How does a small helical protein grip a surface where bulky aromatic rings lie among charged side chains? The rings invite burial, but a charge that loses its water needs a partner in return. That is the problem posed by our target, a DUF2087 domain-containing protein from Actinomycetes.

The target sequence: MTAQSNFKKLVRARMEETGENYTTARAALLETRPSTDVLNDPREQAYAEHRTVVDRFLQGGRLTSWPSKRRTRAHLLLHLVTYFEPGRTYTEKQVNEILAALWQDYAFMRREMVEYGYLMRTADASTYCLATRAPDRAGTVLAAEAPAWEAMWLPGYLTS

The starting minibinder, 63 residues long: SAAEEFFELLKRSPSLKYELELYLRLARRRPGFTFESLAEIISKARGFPKEAIEFALEKLAEQ

Computed backbone of the complex, before any changes:
């Protein structure tokens, strides 16, 4: 699993191989990092796939339609996470106001976020928060539909 | 400088630029926000030097 510290690991690996201090090894990696390495980076590929889908459906800060394909819906649901702060509790009215800025059927979107595991309803069902951990989809039909960007990005976002 | 070199790298990494912009958008609304405090959080999460991240956040906020 690629972690958010991948670049730091590369710097450390170079230090062990060459004997350079951290600053020197880091500078060398930054200077010699080619654009093709960025294009072949799995994290950048996952991001690009995610943005390609989202940009087709989100114009001027609003959704143009709600997609019928489950994989496409998963990308939009993942994008909706970015409108909520990790660790913050929201009333249902606050959630509705955030989602209504994007689409008239905000109650539907709220229910979809809960069903997909991104938004959690509190025990009394009066408030909501983002999931505290990225959903574990192993062994479910949702695993094949999850955007690659979810695994690359969501764990870091939820702990920010 | 190393901070300027990191900012040039950021221009070639759309995902990293997006993440910094997203963190900045969310954090700017909180009382007590500073570029340093956000850069510290991101540095711990992503492993880049705090000073380089702080510079990049300041430059992104100017855009």
């Amino acid at each position: 699993m690629t972690a958010q510290s991948n670049f730091k690991k590369l710097v450390r690996a170079r230090m062990e191989e060459t004997g350079e201090n951290y600053t020197t090894a880091r500078a060398a990696l930054l200077e010699t990092r080619p654009s093709t390495d960025v294009l072949n980076d799995p994290r950048e590929q996952a991001y690009a796939e995610h943005r390609t889908v989202v940009d087709r459906f989100l114009q001027g800060g609003r959704l143009t339609s709600w997609p019928s394909k489950r994989r496409t819906r998963a990308h939009l649901l993942l994008h909706l996470v970015t409108y909520f702060e990790p660790g913050r509790t929201y009333t249902e009215k606050q959630v509705n106001e955030i989602l209504a800025a994007l689409w008239q059927d905000y109650a539907f979107m709220r229910r979809e976020m809960v069903e997909y595991g991104y938004l959690m309803r509190t025990a009394d069902a009066s408030t909501y928060c983002l999931a505290t951990r990225a959903p574990d989809r192993a062994g479910t039909v949702l695993a094949a539909e999850a955007p690659a960007w979810e695994a690359m990005w969501l764990p870091g976002y939820l702990t920010s | 400088s190393a901070a300027e070199e990191f900012f040039e790298l950021l221009k070639r990494s759309p995902s990293l630029k997006y993440e910094l912009e997203l963190y900045l958008r969310l954090a700017r609304r909180r009382p007590g926000f500073t570029f340093e405090s956000l850069a510290e959080i991101i540095s711990k999460a992503r492993g880049f030097p705090k000073e380089a991240i702080e510079f990049a956040l300041e430059k992104l906020a100017e855009q």

Every structure and binding change here is a computed prediction, not an experimental observation. Each step mutates the binder and is judged against the current lead, the best design so far.

We begin with p.Ala3Leu, in the binder's first helix, where alanine has no lasting contact with the target. How would you characterise the outcome?

Prediction: Binding is about unchanged. The binder shifts, but leucine finds no steady partner either, so we keep the starting design.

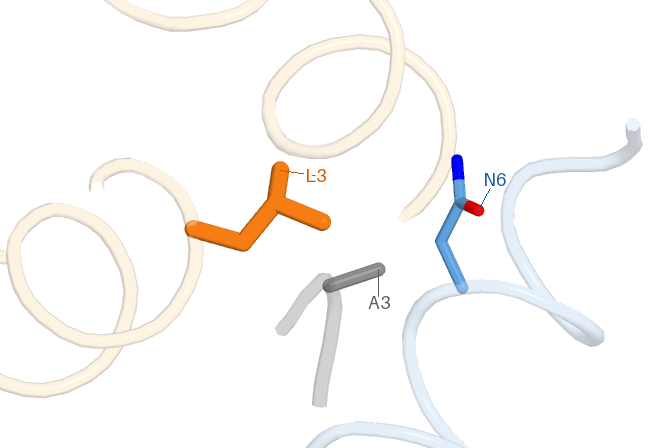
Here p.Ala3Leu appears near target Asn6, with the old binder laid onto the new pose, the old side chain gray, the new one orange and target residues blue. Only one of the repeated predictions is pictured each time, with dashes for its possible hydrogen bonds; the text counts only contacts that most of the models share.

Now take p.Ala3Leu + p.Leu9Ala + p.Leu38Ala, spanning the first and third helices. None of the original residues holds the target. How does this variant compare?

Prediction: It binds far more tightly and becomes the current lead. The mutated residues still make no steady contact, but the binder repositions. Its Tyr18 gains packing against target Trp149, and its Tyr23 hydrogen-bonds to the backbone of target Gly156 and Tyr157, while its Arg25 loses a bond to the backbone of target Thr82. Trimming the leucines may let the helices settle differently, though no single mutation can take the credit.

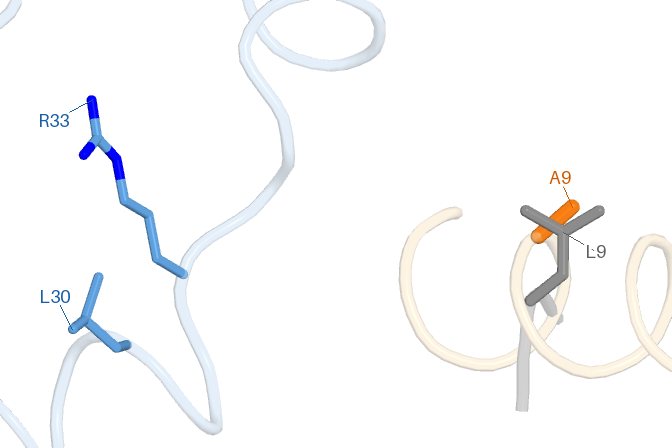
The p.Leu9Ala mutation is shown with target Leu30 and Arg33.

Consider p.Ser15Ala + p.Leu22Pro + p.Tyr23Met, all in the second helix. Binder Ser15 hydrogen-bonds to target Glu44 through both side chain and backbone, and nestles against target Tyr47 and Trp149. Leu22 rests on target Trp153 and Tyr157, while Tyr23 makes those backbone bonds and touches target Tyr157 and Ser160. Would you expect destabilisation?

Prediction: Yes, the complex is likely much less stable, and no reliable binding arrangement emerges. Losing hydroxyls and putting proline in a helix could both contribute.

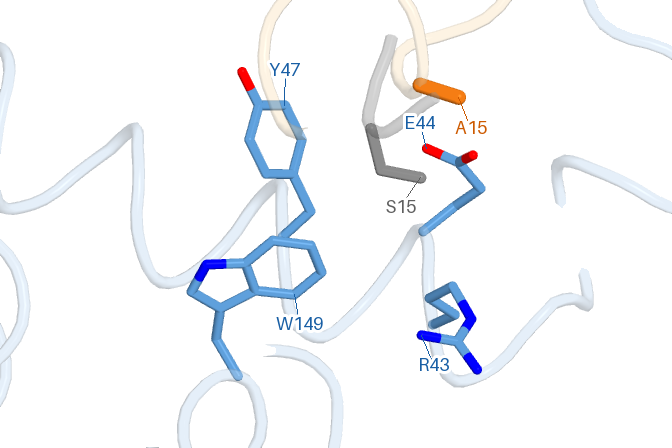
On the earlier pose, p.Ser15Ala appears among target Glu44, Tyr47 and Trp149.

With p.Ser15Asn, only the serine bonded to target Glu44 changes. Does this enhance binding?

Prediction: No, it greatly reduces binding, and the binder cannot be placed with confidence. Asparagine can also form hydrogen bonds, so its size or geometry is the likely difficulty.

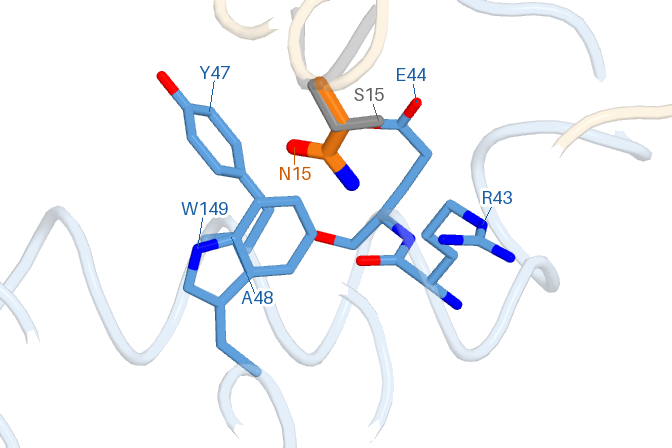
On the earlier pose, p.Ser15Asn appears with target Glu44, Tyr47, Ala48 and Trp149.

Next comes p.Ser15Tyr + p.Tyr18Phe + p.Ile41Leu. Besides that serine, it alters binder Tyr18, which lies against target Tyr47 and Trp149, and third-helix Ile41, against target Gly156 and Ser160. Is affinity left intact?

Prediction: No, affinity drops sharply, with no dependable pose. Given the asparagine result, a bulky ring at position 15 is the natural suspect, although the mutations are not separated.

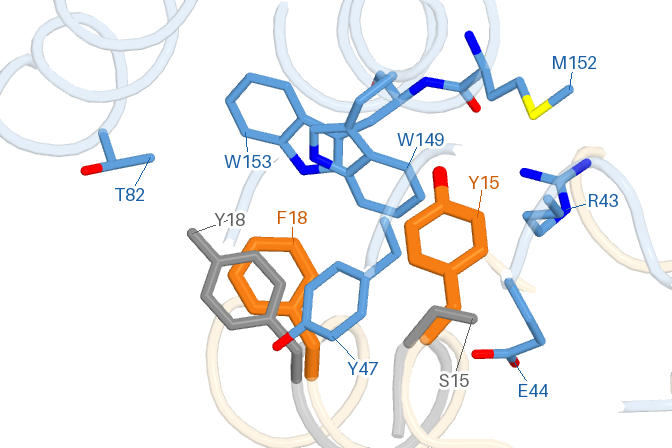
Both p.Ser15Tyr and p.Tyr18Phe are overlaid on the earlier pose near target Glu44, Tyr47, Trp149 and Trp153.

On its own, p.Tyr23Met removes the hydroxyl that bonds to the backbone of target Gly156 and Tyr157. What happens to binding?

Prediction: It is essentially unchanged, and the lead stands. Methionine still touches target Tyr157, though binder Leu22 no longer does. Those hydrogen bonds appear dispensable, which points toward p.Ser15Ala, p.Leu22Pro or both in the earlier triple.

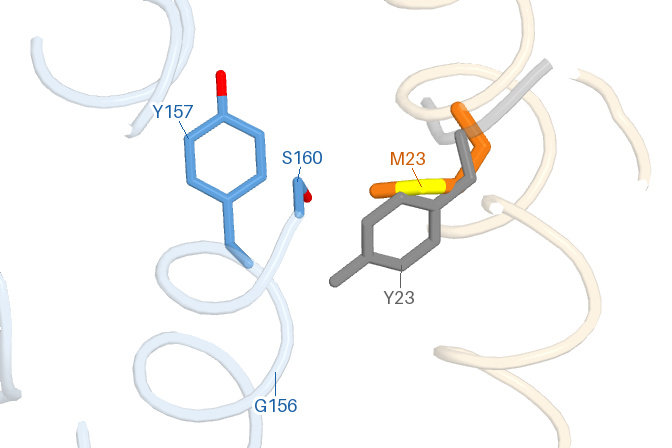
The p.Tyr23Met mutation is shown beside target Gly156, Tyr157 and Ser160.

Try p.Glu19Asp + p.Tyr23His + p.Arg46Ile. Along with that tyrosine, it changes second-helix Glu19, which leans on target Trp153, and third-helix Arg46, whose positive charge sits near that of target Arg43. How does this compare with the current lead?

Prediction: It binds more weakly, even though Asp19 gains a salt bridge to target Arg43 and a hydrogen bond to target Trp153. His23 keeps only packing against target Tyr157, and Ile46 has no steady partner. As the binder moves, its Tyr18 leaves target Trp149, and its Arg30 trades bonds to the target backbone for a salt bridge with target Glu85. The losses apparently outweigh the new charge pairs.

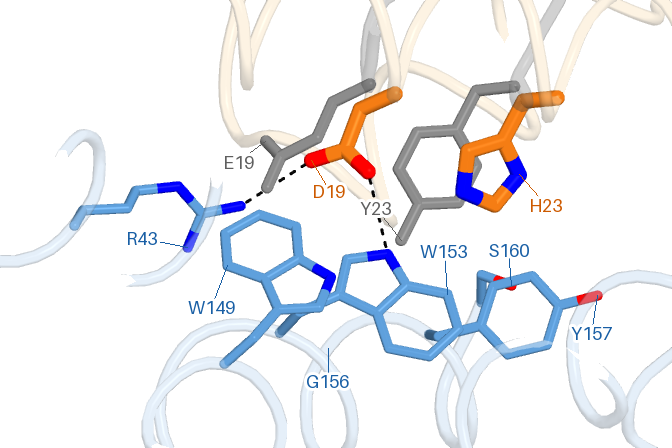
Here p.Tyr23His and p.Glu19Asp appear with target Arg43, Trp153, Gly156 and Tyr157.

Suppose p.Glu19Met alone replaces the glutamate lying against target Trp153. Would you expect this to destabilise the complex?

Prediction: Yes, severely. Methionine might seem suited to an aromatic neighbour, yet it makes no lasting contact. The binder shifts, its Tyr23 leaving target Ser160 and its Ile41 leaving target Gly156, although its Arg46 pairs with target Glu44. Glutamate may help set the binder's orientation.

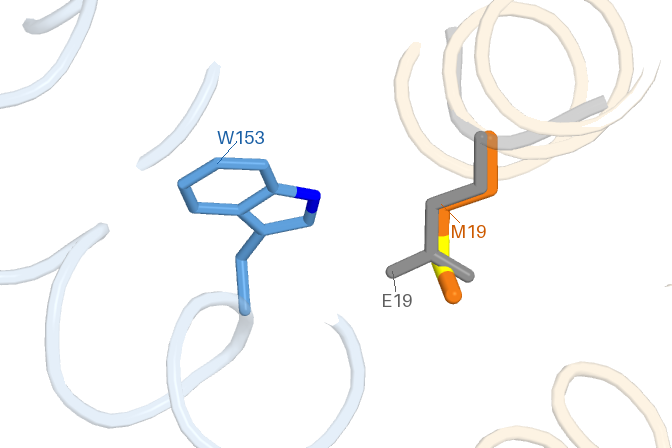
With the old binder laid onto the new pose, p.Glu19Met appears near target Trp153.

The mutation p.Arg46Gln removes the binder's positive charge beside target Arg43. Does it enhance binding?

Prediction: No, binding is about the same. Glutamine only grazes target Arg33 and Arg43, and binder Tyr23 loses its bond to target Gly156 as the pose shifts. Perhaps the repulsion costs little, or its relief is offset.

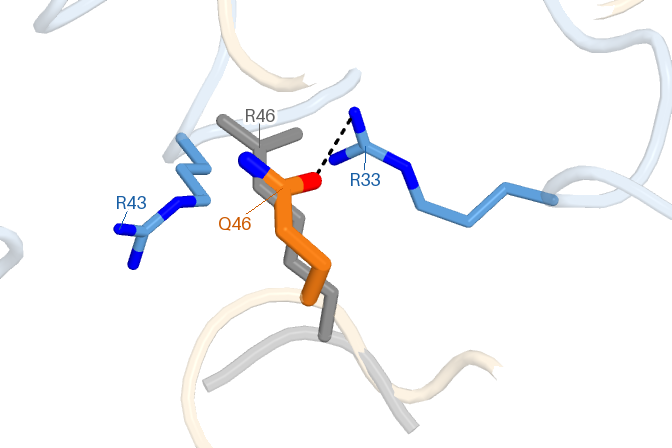
With the old binder laid onto the new pose, p.Arg46Gln appears near target Arg33 and Arg43.

Back in the second helix, p.Tyr18Trp enlarges the ring that meets target Tyr47 and Trp149. Does affinity remain intact?

Prediction: Yes, it stays about level, and the lead is unchanged. Tryptophan keeps both partners and adds target Thr82 and Trp153, but binder Tyr23 loses its bonds to the target backbone. The gain and loss may cancel.

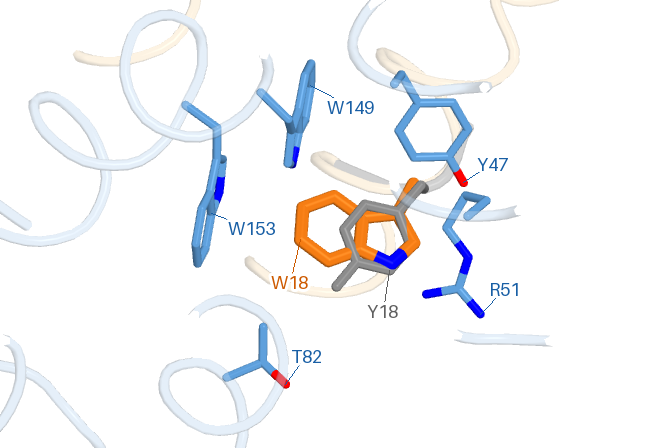
The p.Tyr18Trp mutation is shown among target Tyr47, Thr82, Trp149 and Trp153.

In a binder loop, p.Arg30Lys replaces an arginine that hydrogen-bonds to the backbone of target Pro86 and Ser160. How would you characterise the result?

Prediction: Binding improves, and this becomes the current lead. Lysine keeps the same partners in a shifted pose. Its compact charged tip may fit the backbone carbonyls better, but the contacts alone do not explain the gain.

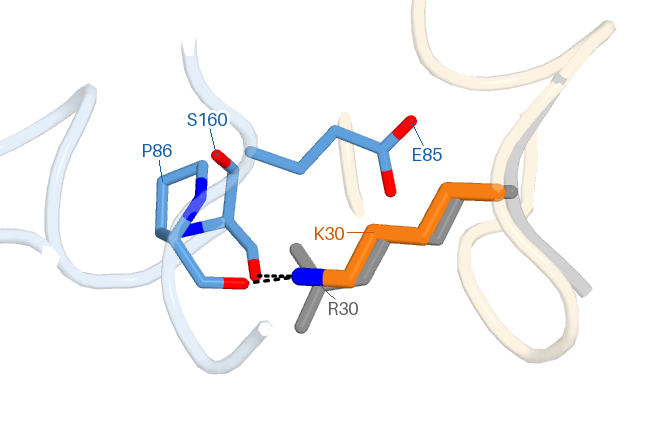
With the old binder laid onto the new pose, p.Arg30Lys appears near target Glu85, Pro86 and Ser160.

Now consider p.Ser15Ala + p.Leu22Pro + p.Lys59Phe. The serine bonds to target Glu44, the leucine meets target Trp153 and Tyr157, and the fourth-helix lysine has no steady partner. How does this variant bind?

Prediction: Far more weakly than the current lead. Ala15 keeps its packing and backbone bond but lacks the side-chain bond to target Glu44. Pro22 swaps target Trp153 for Thr82, and binder Lys30 loses its hold on the target backbone. New hydrogen bonds from binder Tyr18 and Arg25 apparently cannot compensate. The missing hydroxyl and a distorted helix are again plausible causes.

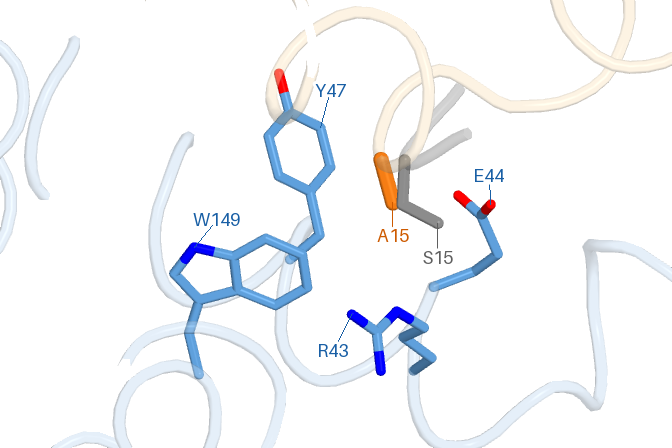
The p.Ser15Ala mutation is shown with target Arg43, Glu44, Tyr47 and Trp149.

The step p.Arg12Asn + p.Leu26Ser + p.Ile41Asp spans three binder helices. Arg12 brushes target Arg33, Ser35 and Val38, Leu26 touches target Glu85, and Ile41 meets target Gly156 and Ser160. Would you expect a less stable complex?

Prediction: Yes, much less stable. Asn12 and Ser26 make only glancing contacts, Asp41 makes no steady one, and binder Leu22 and Tyr23 both leave target Tyr157. Replacing hydrophobic side chains with small polar ones probably loosens this part of the interface.

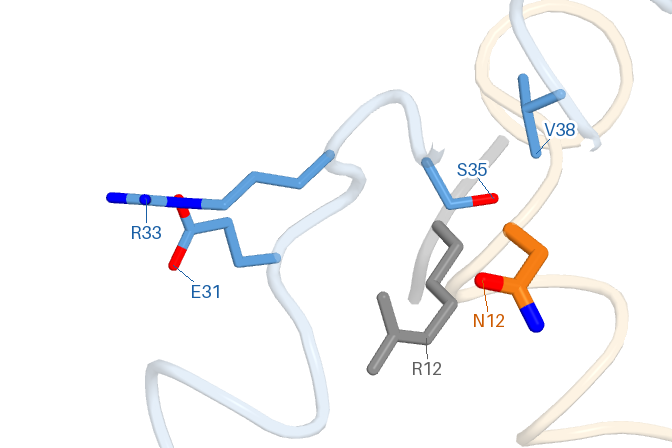
The p.Arg12Asn mutation is shown near target Arg33, Ser35 and Val38.

Take p.Phe7Tyr + p.Leu22Lys + p.Arg46Ser. Binder Phe7, in the first helix, has no steady target contact, Leu22 lies on target Trp153 and Tyr157, and Arg46 lies against target Arg43. Is binding enhanced?

Prediction: No, it is greatly reduced, and no trustworthy pose emerges. Burying lysine's charge where leucine sits could be costly, but this step does not isolate that effect.

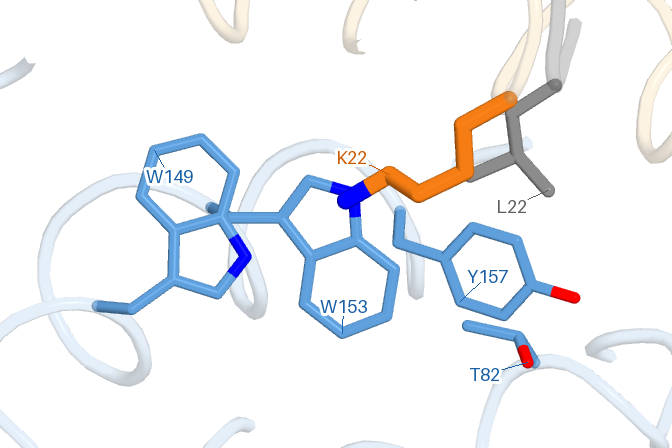
On the earlier pose, p.Leu22Lys appears among target Thr82, Trp149, Trp153 and Tyr157.

In the first helix, p.Glu4Ala shortens a side chain that touches target Leu10. Is affinity preserved?

Prediction: Yes, it is roughly intact. The contact disappears and the binder shifts, suggesting that this touch contributes little. The lead stays.

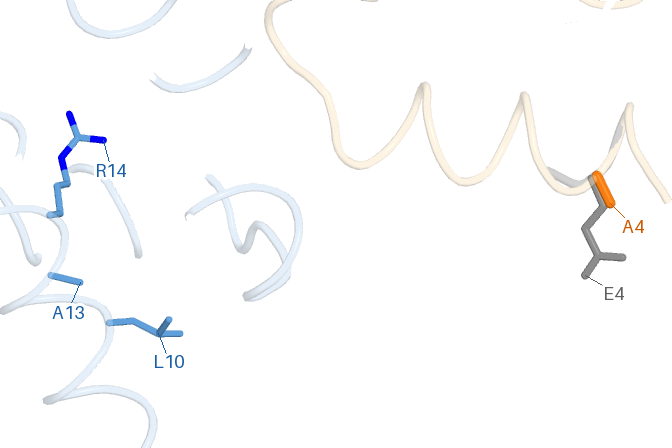
The p.Glu4Ala mutation is shown near target Leu10, Ala13 and Arg14.

In the loop before the second helix, p.Ser13Tyr replaces another serine that hydrogen-bonds to target Glu44. What outcome do you expect?

Prediction: Binding is about unchanged, so serine stays. Tyrosine lies against target Val38 and Glu44 in a shifted pose, and that packing may repay the lost bond.

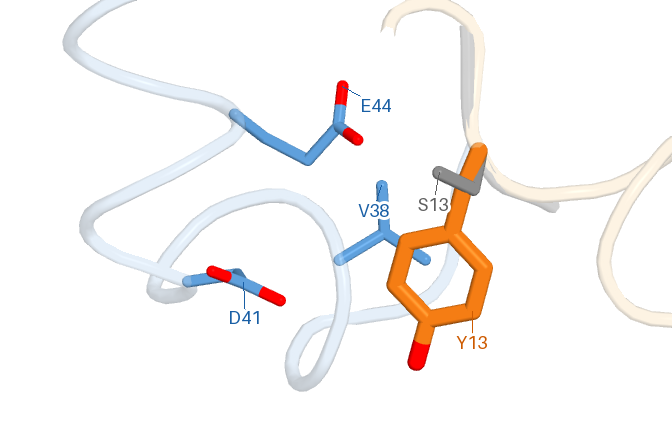
The p.Ser13Tyr mutation is shown with target Val38, Asp41 and Glu44.

With p.Lys11Phe, an aromatic ring replaces a first-helix lysine touching target Glu31 and Thr32. How does this compare with the current lead?

Prediction: It binds about equally well and is not carried forward. Phenylalanine meets target Leu29 instead, apparently an even exchange.

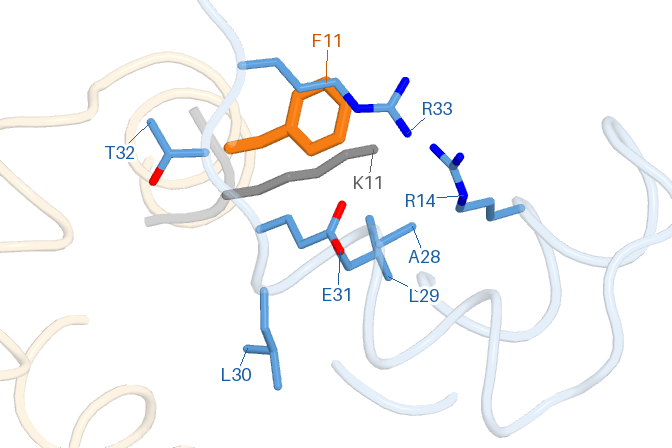
The p.Lys11Phe mutation is shown alongside target Leu29, Glu31 and Thr32.

Next door, p.Leu10Ala trims a binder leucine with no lasting target contact. Would you expect it to destabilise the complex?

Prediction: No, the complex is likely stabilised, and the mutation is kept. Alanine only brushes target Pro34, but the pose shifts so that binder Ala2 meets target Leu30, binder Leu3 meets target Gln4, and binder Glu5 forms a salt bridge with target Arg33. Less bulk probably lets the first helix lie closer.

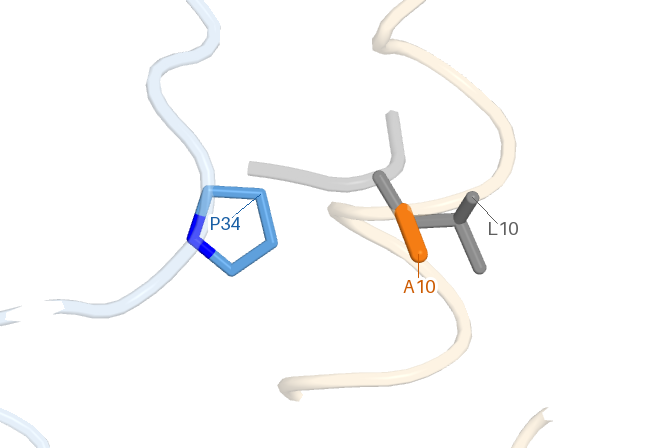
With the old binder laid onto the new pose, p.Leu10Ala appears near target Pro34.

The best design therefore carries p.Ala3Leu + p.Leu9Ala + p.Leu10Ala + p.Arg30Lys + p.Leu38Ala. It is predicted to bind far better than the start, with a confidently modelled interface.

Its sequence: SALEEFFEAAKRSPSLKYELELYLRLARRKPGFTFESAAEIISKARGFPKEAIEFALEKLAEQ

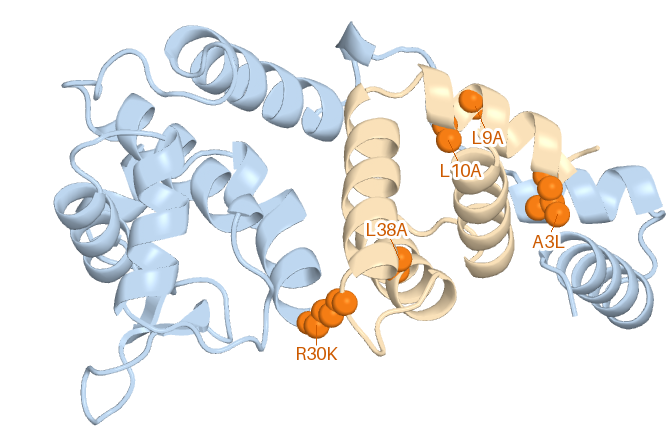
The whole final complex shows the target in pale blue, the binder in pale orange and the side chains that differ from the start as orange spheres.

So what does this target want? The predictions favour a binder whose second helix lies along the target's aromatic residues. That means a small hydroxyl at binder position 15 for target Glu44, an aromatic ring at 18 for target Tyr47 and Trp149, glutamate at 19 against target Trp153, and leucine at 22 for target Trp153 and Tyr157. Position 23 accepts tyrosine or methionine.

Around that core, they favour lysine at binder position 30 for the backbone of target Pro86 and Ser160, and probably a hydrophobic isoleucine at 41. Alanine at 10, and perhaps at 9, suits the approach to target Pro34, while positions 4, 11, 13 and 46 tolerate the single changes tried.

They argue against larger residues at binder position 15 and methionine at 19 and, less certainly because these come in combinations, against alanine at 15, proline or lysine at 22, and small polar residues at 26 and 41. Extra contacts alone do not ensure a predicted gain, so watch how each mutation seats the whole binder.